Designing a minibinder against a DUF5318 domain protein

An aspartate in a loop stands out among the tyrosines, leucines and valines of this site on the target, a DUF5318 domain-containing protein from Actinomycetota. The binder is a helical miniprotein of 89 residues. All structures and outcomes here are computed predictions, and none comes from an assay.

Target sequence: MQGRIDYRMAKRALVRQVTRGLVGVQDVCDAHPELLRAARNIGTETARTCPICRMADDRADVPIDAETTLREVTYVYGSSLRQRQGHVVWDDEELRLLAEKYPSFTAYRVECCLVCAWSHLVTAELHGTDHRPGRDLAARLEGGG

Starting binder sequence: PSREEQLLEIIRELREKLKGASPEDIVRITKEYADKFKEKATPDTAPAVLEALKAVVAEAAKAPEGDPVLHSLIAKAFFNFLIRYYHMN

Here is the predicted structure of the unmutated complex.
Amino acid sequence: MQGRIDYRMAKRALVRQVTRGLVGVQDVCDAHPELLRAARNIGTETARTCPICRMADDRADVPIDAETTLREVTYVYGSSLRQRQGHVVWDDEELRLLAEKYPSFTAYRVECCLVCAWSHLVTAELHGTDHRPGRDLAARLEGGG
Amino acid sequence: PSREEQLLEIIRELREKLKGASPEDIVRITKEYADKFKEKATPDTAPAVLEALKAVVAEAAKAPEGDPVLHSLIAKAFFNFLIRYYHMN
Repeated sequence: MQGRIDYRMAKRALVRQVTRGLVGVQDVCDAHPELLRAARNIGTETARTCPICRMADDRADVPIDAETTLREVTYVYGSSLRQRQGHVVWDDEELRLLAEKYPSFTAYRVECCLVCAWSHLVTAELHGTDHRPGRDLAARLEGGG
Repeated sequence: PSREEQLLEIIRELREKLKGASPEDIVRITKEYADKFKEKATPDTAPAVLEALKAVVAEAAKAPEGDPVLHSLIAKAFFNFLIRYYHMN
């Protein structure tokens, strides 16, 4: 059973609605200040450009540079984590160590733009000792985002 | 009615209004209810409220035809709620 949701298609669909004027920029540039702070300080740089800043650049309002490259942050949530709910994971090794200690939790990878506050989930992935992978990764994401 | 009961009712109303909503209506409805929730929610919002909101997100993700815009907006609202709930300080 797959324990992973990939939000690539959902992101693409939302961006199209913004491009068509059916969804306002203010409704999608909604990154929480804590997410922006985490992304700035310990976020992983990606090769992806913020889709909203690209639209503004077509109007020559926002310069294209490294600051509009998306950052990723990983948060972990699950009742089994107790005091670790909402912990920002530093790297894959920390995530692996948590997955060996706790029965069940979800790792949310989220991208954001430090310039315009665009944010979107990238993946939601089930982890924990109850969900140890075999060759066919099987996990349940009931009520997962 | 208690604050928890009021929040659960707001979430129940959101669930009902999202059924059959068009993409434009989904954006408007979700924003309207996020504002209502923000006015009443506090850092000590009960876990039952969190579970109810998680259930709404899960139900939206299972919509027939797989409406990816609805999935995106509800997932964003859910994640923003998680951050607010656990990072208020």

The binder meets the target mainly through helix 4. Its K76 forms a salt bridge with that aspartate, D30, and its N80 adds a hydrogen bond. Binder F79 rests on a strand surface made of target Y75, Y108, V110 and L121. Each design is made from, and compared with, the best one so far, called the baseline. Mutations always refer to the binder.

What does A75->I/N80->R, both in helix 4, do to the starting design?

Result: The modelled interaction gets weaker. Binder A75 originally lies against target Y7, and binder N80 hydrogen-bonds to target D30. Both replacements are larger and may crowd these contacts, but the mutant has no reliable placement to confirm this.

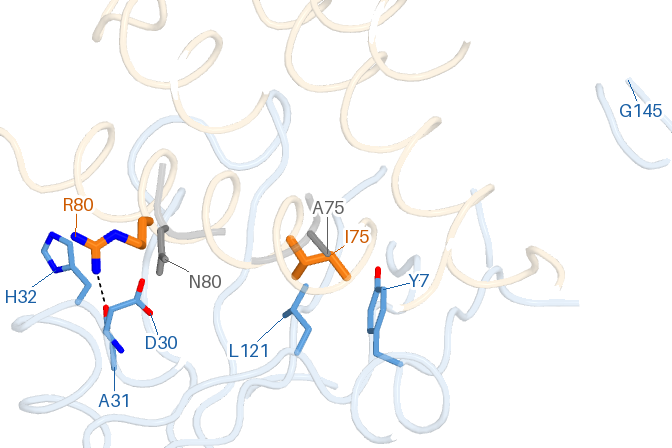
A75->I/N80->R near target Y7, D30 and H32, with old side chains in gray, new ones in orange and target residues in blue. Here and below, any dashes link polar atoms that lie close in one sampled model; the discussion ignores those that don't recur across predictions.

How does V69->I/R84->V, toward opposite ends of helix 4, compare?

Result: It comes out behind in the prediction. In the baseline, V69 touches target A13 and Q17, while R84 leans on target H32. Isoleucine adds bulk, and valine gives up reach and charge. The new arrangement is uncertain, so either could be responsible.

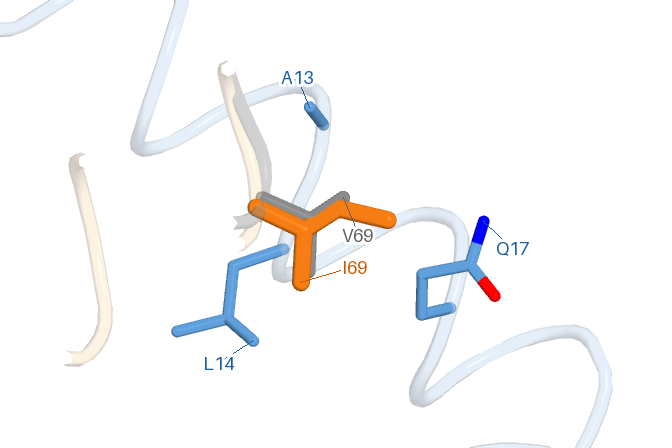
V69->I beside target A13, L14 and Q17.

What follows from A58->Y/S72->N?

Result: The design is less likely to bind, by the model. Binder A58, in helix 3, has no lasting target contact, whereas S72, in helix 4, nestles against target A10 and L14 and hydrogen-bonds to H120. Asparagine may fit that space poorly, though no dependable complex emerges and the tyrosine could also matter.

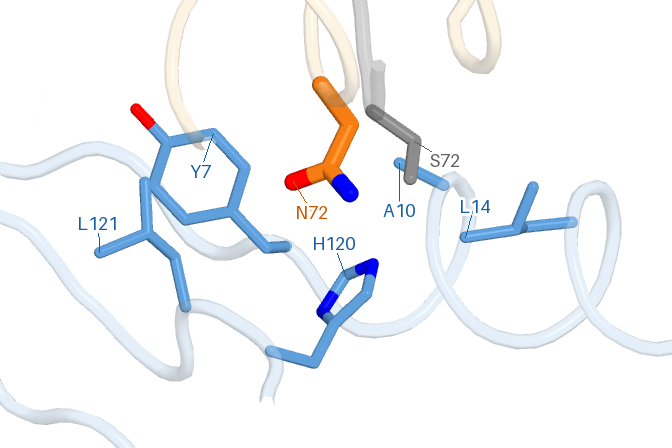
S72->N among target Y7, A10, L14 and H120.

Where does E24->N/F79->H stand against the baseline?

Result: The prediction is about level, and the starting design stays. Binder H79 keeps phenylalanine's contacts with target Y75, Y108, V110 and L121, suggesting that another flat ring can serve here. In binder helix 2, N24 hydrogen-bonds to the backbone of target L22, which E24 only grazes.

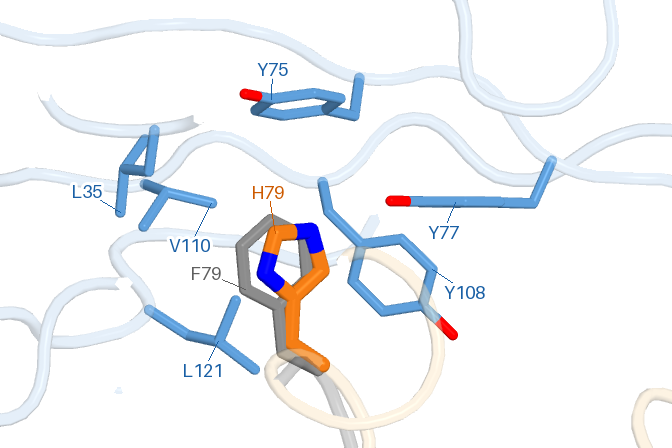
F79->H with target Y75, Y108, V110 and L121.

What is the effect of E24->P/V27->Q in helix 2?

Result: The modelled interaction is essentially unchanged, and neither mutation is kept. Binder position 24 still just brushes target L22, and Q27 lies against target D27 as valine does. This edge of the interface seems to accept quite different side chains.

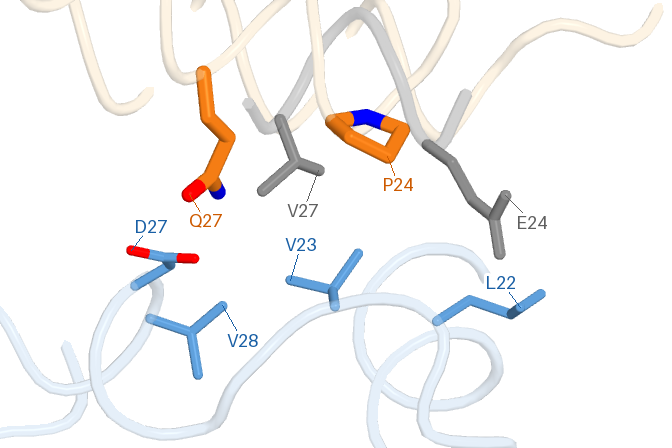
E24->P/V27->Q near target L22, V23 and D27.

How does K76->E/F79->W, in the middle of helix 4, fare?

Result: The pair is predicted to destabilize the complex. Besides pairing with target D30, binder K76 touches target L14, V28 and H120 and hydrogen-bonds to V28 and S119. Glutamate would probably repel D30 and cannot donate those bonds, while tryptophan may be too large for the strand surface. The mutant cannot be placed reliably, so both explanations are inferences.

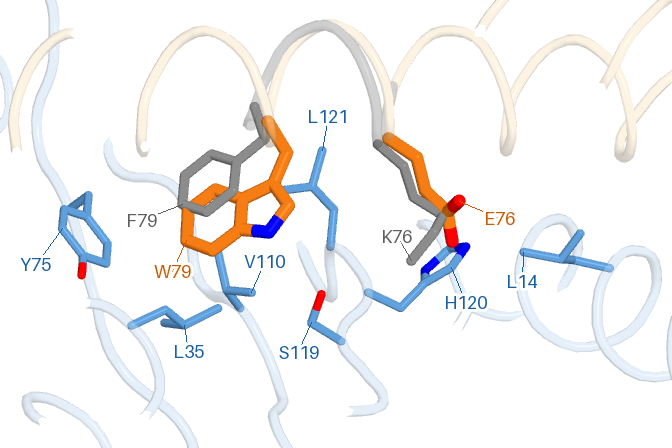
K76->E/F79->W with target L14, Y75, S119, H120 and L121.

What happens with P47->K/A63->E in helix 3?

Result: The modelled interaction gets much stronger, and this becomes the baseline. Neither original residue holds a target contact; K47 only skims target Y77 and S79, and E63 has no steady partner. Elsewhere, binder E51 gains a hydrogen bond to target Y77, binder P23 and H71 reach target Q17 and A10 respectively, and binder R84 leaves target H32. Replacing proline may let helix 3 settle differently, but the two mutations are not tested separately.

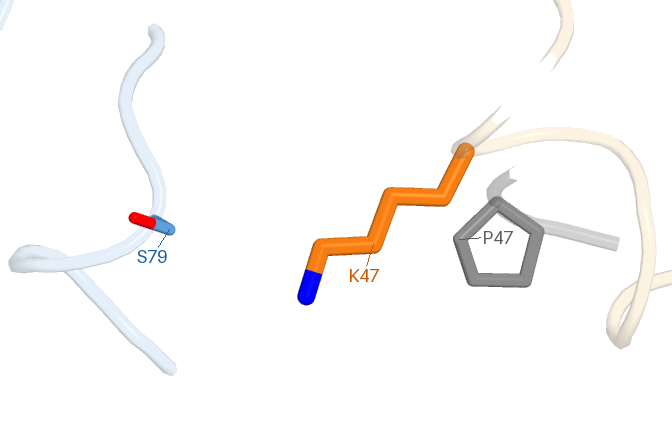
P47->K beside target S79.

What does A34->L/P64->N, in helices 2 and 3, do to this baseline?

Result: It comes out ahead in the prediction, and both mutations are carried forward. Neither position engages the target before or after. Binder K47 now hydrogen-bonds to target S79 and binder P68 meets target A10, while binder P23 and V27 lose contacts. The benefit is presumably indirect, perhaps through the way the binder's helices fit together.

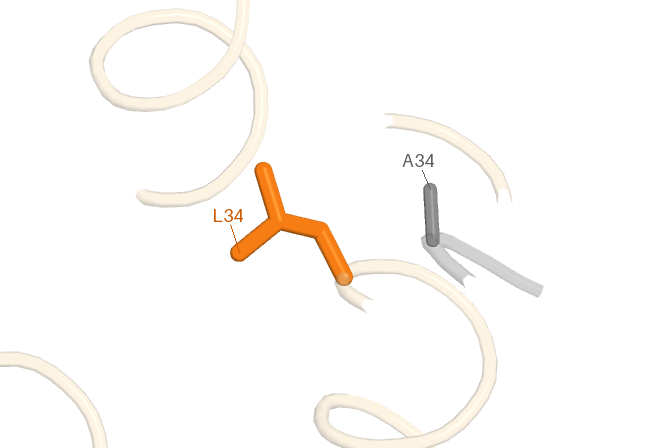
A34->L, with the old binder laid onto the new pose and no target residue near enough to draw.

How does the model treat K38->L/L70->A, in helices 2 and 4?

Result: Predicted binding gets weaker. Both positions lack a steady target partner in either design. Binder K47 loses its hydrogen bond to target S79, and contacts around binder P68 and S72 rearrange. The binder may sit a little differently, but the contacts offer no direct cause.

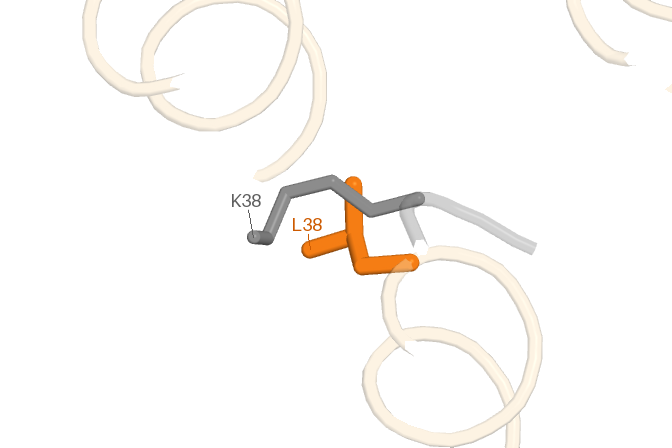
K38->L, with no target residue close enough to show.

What comes of V69->S/N80->R in helix 4?

Result: The design is far less likely to bind, by the model. Binder S69 retains target A13 and L14 but loses valine's contact with Q17. Binder R80 trades asparagine's hydrogen bond to target D30 for one to that residue's backbone, and also touches target H32. Reduced nonpolar cover at 69, altered bonding at 80, or both could explain the drop.

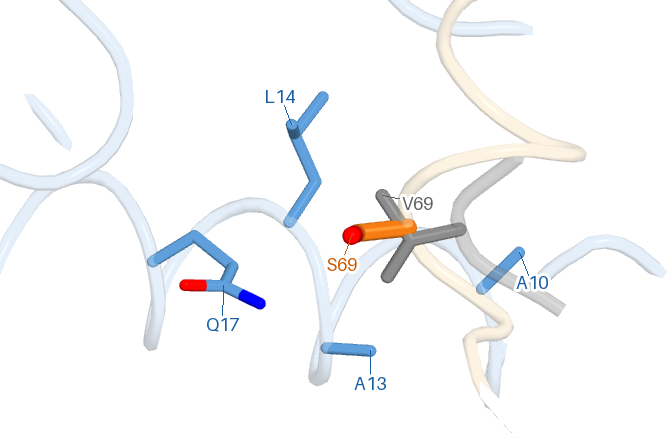
V69->S next to target A10, A13, L14 and Q17.

How does V69->I/F79->Y compare?

Result: It falls far behind in the prediction, with no trustworthy bound arrangement. In the baseline, V69 fits against target A13, L14 and Q17, and F79 against target Y75, Y77, Y108, V110 and L121. The extra carbon may crowd the target helix, or tyrosine's hydroxyl may be buried without a partner.

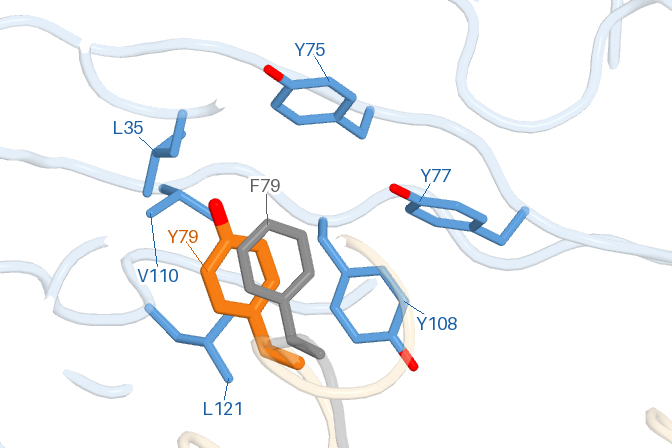
F79->Y among target Y75, Y77, Y108, V110 and L121.

What is the outcome of L73->F/F79->I?

Result: The modelled interaction gets much weaker. Binder F73 keeps leucine's contact with target L14 and adds V23, but binder I79 loses target Y75 and Y77. The binder shifts, bringing its L50 and E51 against target Y77 and parting its K47 from target S79. A branched side chain may cover the tyrosines less well than a ring, although F73 could also drive the movement.

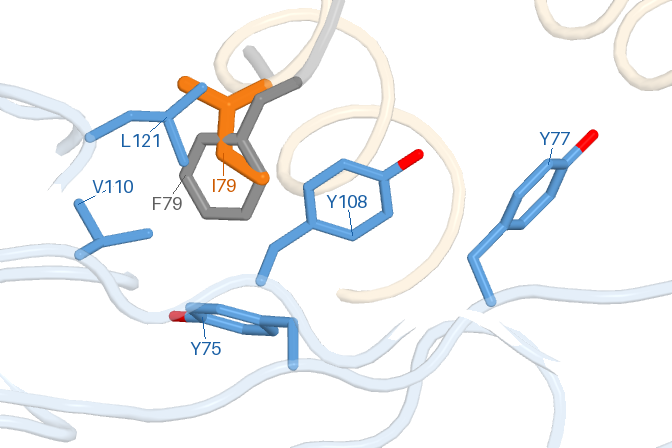
F79->I with target Y75, Y77, Y108, V110 and L121.

Where does I26->A/L70->A, in helices 2 and 4, land?

Result: The pair is predicted to stabilize the complex and joins the baseline. Neither site contacts the target steadily, with either side chain. Binder E51 takes over from K47 in hydrogen-bonding to target S79, and binder I83 gains target L35. Since L70->A comes out behind alongside K38->L, its companion mutation appears to matter, possibly through internal packing.

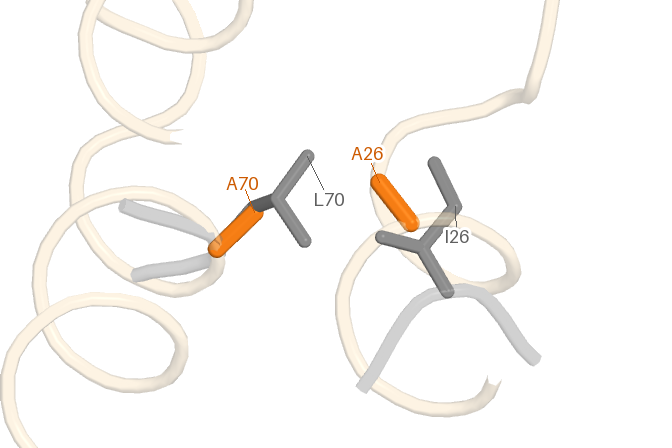
I26->A/L70->A, with no target residue within drawing range.

What does F79->L/L82->M do in helix 4?

Result: By the model, binding becomes far less likely. Of phenylalanine's partners, binder L79 keeps only target V110. Binder M82 retains target Y77 and exchanges Y108 for Y75 and G86, while the bond from binder E51 to target S79 disappears. Losing the ring's broad coverage is a plausible cause, though methionine may contribute.

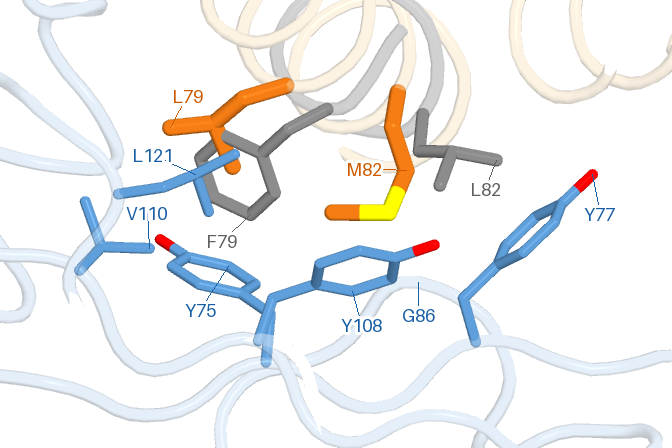
F79->L/L82->M near target Y75, Y77, Y108 and V110.

How does L82->Y/Y86->L, late in helix 4, fare?

Result: It comes out behind in the prediction. Binder Y86 rests on target Y77 and Q85 and hydrogen-bonds to Q85, whereas leucine, with no hydroxyl, touches only target G86. Binder Y82 keeps target Y77 but swaps Y108 for G86. The new tyrosine apparently does not make up for the one removed.

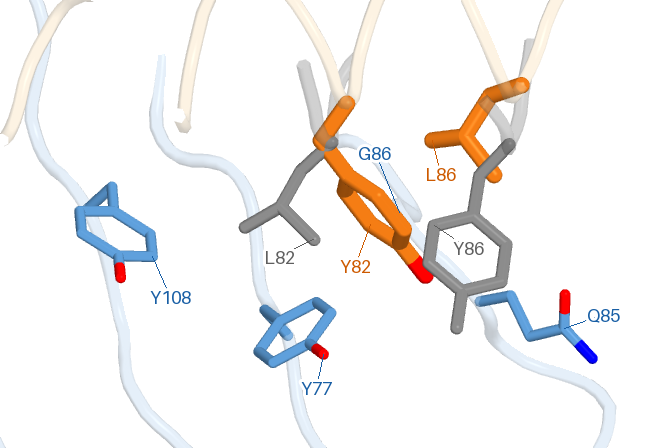
L82->Y/Y86->L beside target Y77, Q85, G86 and Y108.

What follows from L82->R/H87->Y?

Result: The modelled interaction gets weaker. Binder R82 stays on target Y77 and replaces nonpolar contact with Y108 by a hydrogen bond. Binder Y87 keeps target E34 but lacks histidine's hydrogen bonds to target Y77 and the G86 backbone, perhaps because its polar group lies farther out. Binder N80 also loses its bond to target D30.

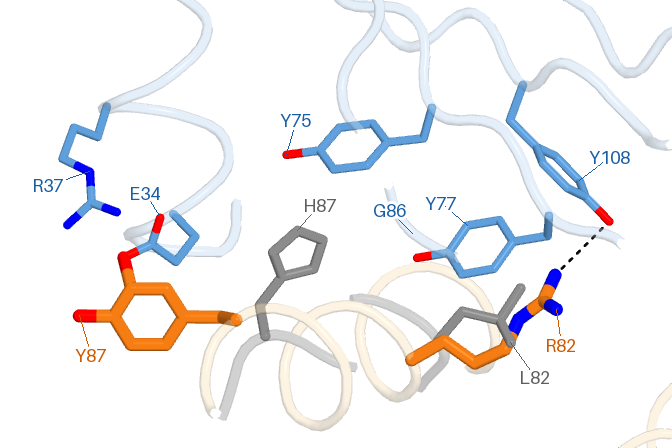
L82->R/H87->Y with target E34, Y77, G86 and Y108.

What is the effect of L82->Y/R84->S?

Result: Predicted binding holds about steady, so the baseline is unchanged. Like leucine, binder Y82 lies against target Y77 and Y108, while S84 keeps only a trace of arginine's contact with target H32. This suggests that both positions have some latitude, and that the earlier setback with L82->Y owes more to Y86->L.

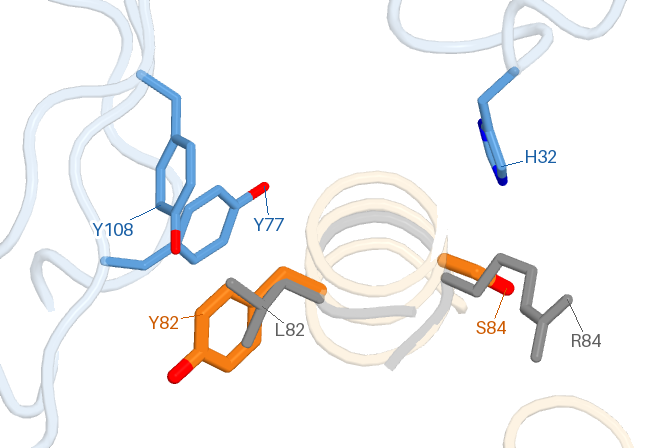
L82->Y/R84->S near target H32, Y77 and Y108.

What happens with E51->K/A75->L, in helices 3 and 4?

Result: The pair is predicted to destabilize the complex greatly. Binder K51 loses glutamate's hydrogen bond to target S79 and finds no lasting replacement. Binder L75 still touches target Y7, as alanine does, but binder S72 no longer reaches that ring. The charge reversal, the added bulk, or both may be responsible.

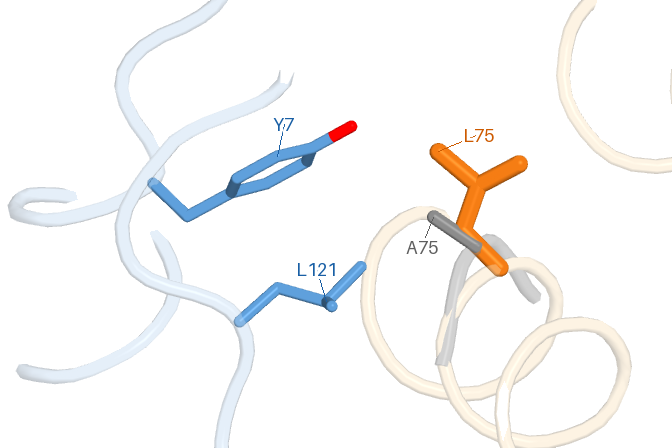
A75->L beside target Y7 and L121.

How does R84->E/H87->M compare with the baseline?

Result: The design is less likely to bind, by the model. Binder E84 hydrogen-bonds to target H32, where arginine simply rests. Binder M87 retains target E34 but loses histidine's bonds to target Y77 and G86. Although the backbone of binder I83 picks up Y77, the bonds from binder E51 and N80 to target S79 and D30 vanish, and the losses seem to outweigh the gains.

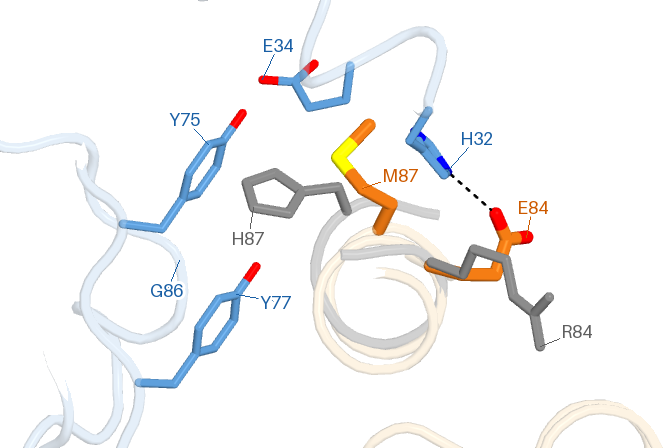
R84->E/H87->M among target H32, E34, Y77 and G86.

The best design overall carries I26->A/A34->L/P47->K/A63->E/P64->N/L70->A. It comes out far ahead of the start in the prediction, and its interface is modelled with confidence.

Final binder sequence: PSREEQLLEIIRELREKLKGASPEDAVRITKEYLDKFKEKATPDTAKAVLEALKAVVAEAAKENEGDPVAHSLIAKAFFNFLIRYYHMN

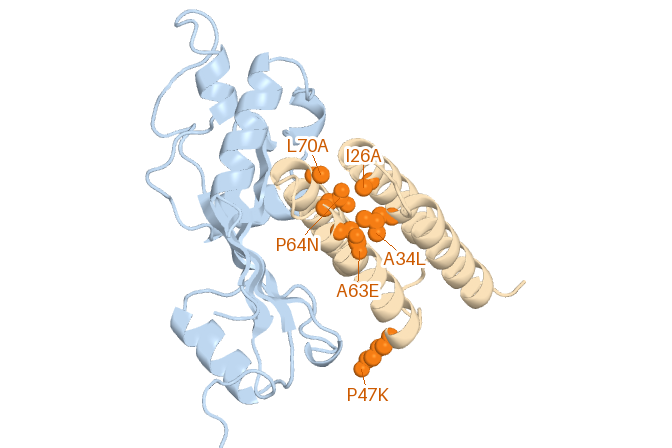
The whole final complex, with the target in pale blue, the binder in pale orange and side chains that differ from the start as orange spheres.

The predictions favor a binder that preserves the contact face of helix 4. At its center, position 79 suits a compact, flat ring over target Y75, Y77, Y108, V110 and L121. Phenylalanine serves and histidine appears tolerated, while designs with leucine, isoleucine, tyrosine or tryptophan fall behind. Target D30 is matched by a positive K76 and a hydrogen-bonding N80 on the binder. Designs that reverse the charge at 76 or put arginine at 80 fare worse.

Early in the helix, the model favors the binder's compact V69, S72 and A75, facing target Y7, A13, L14 and Q17, over bulkier replacements. Farther along, the best design keeps nonpolar L82 and I83, with Y86 and H87 supplying rings that can also hydrogen-bond. Tyrosine at 82 and serine at 84 are tolerated together, but designs replacing Y86 or H87 lose ground. On binder helix 3, the predictions favor keeping acidic E51 as a partner for target S79.

Because the mutations come in pairs, each of these preferences is an inference. Together they favor leaving the central contacts intact and adjusting the supporting helices, since every predicted gain comes from positions with little or no direct contact with the target.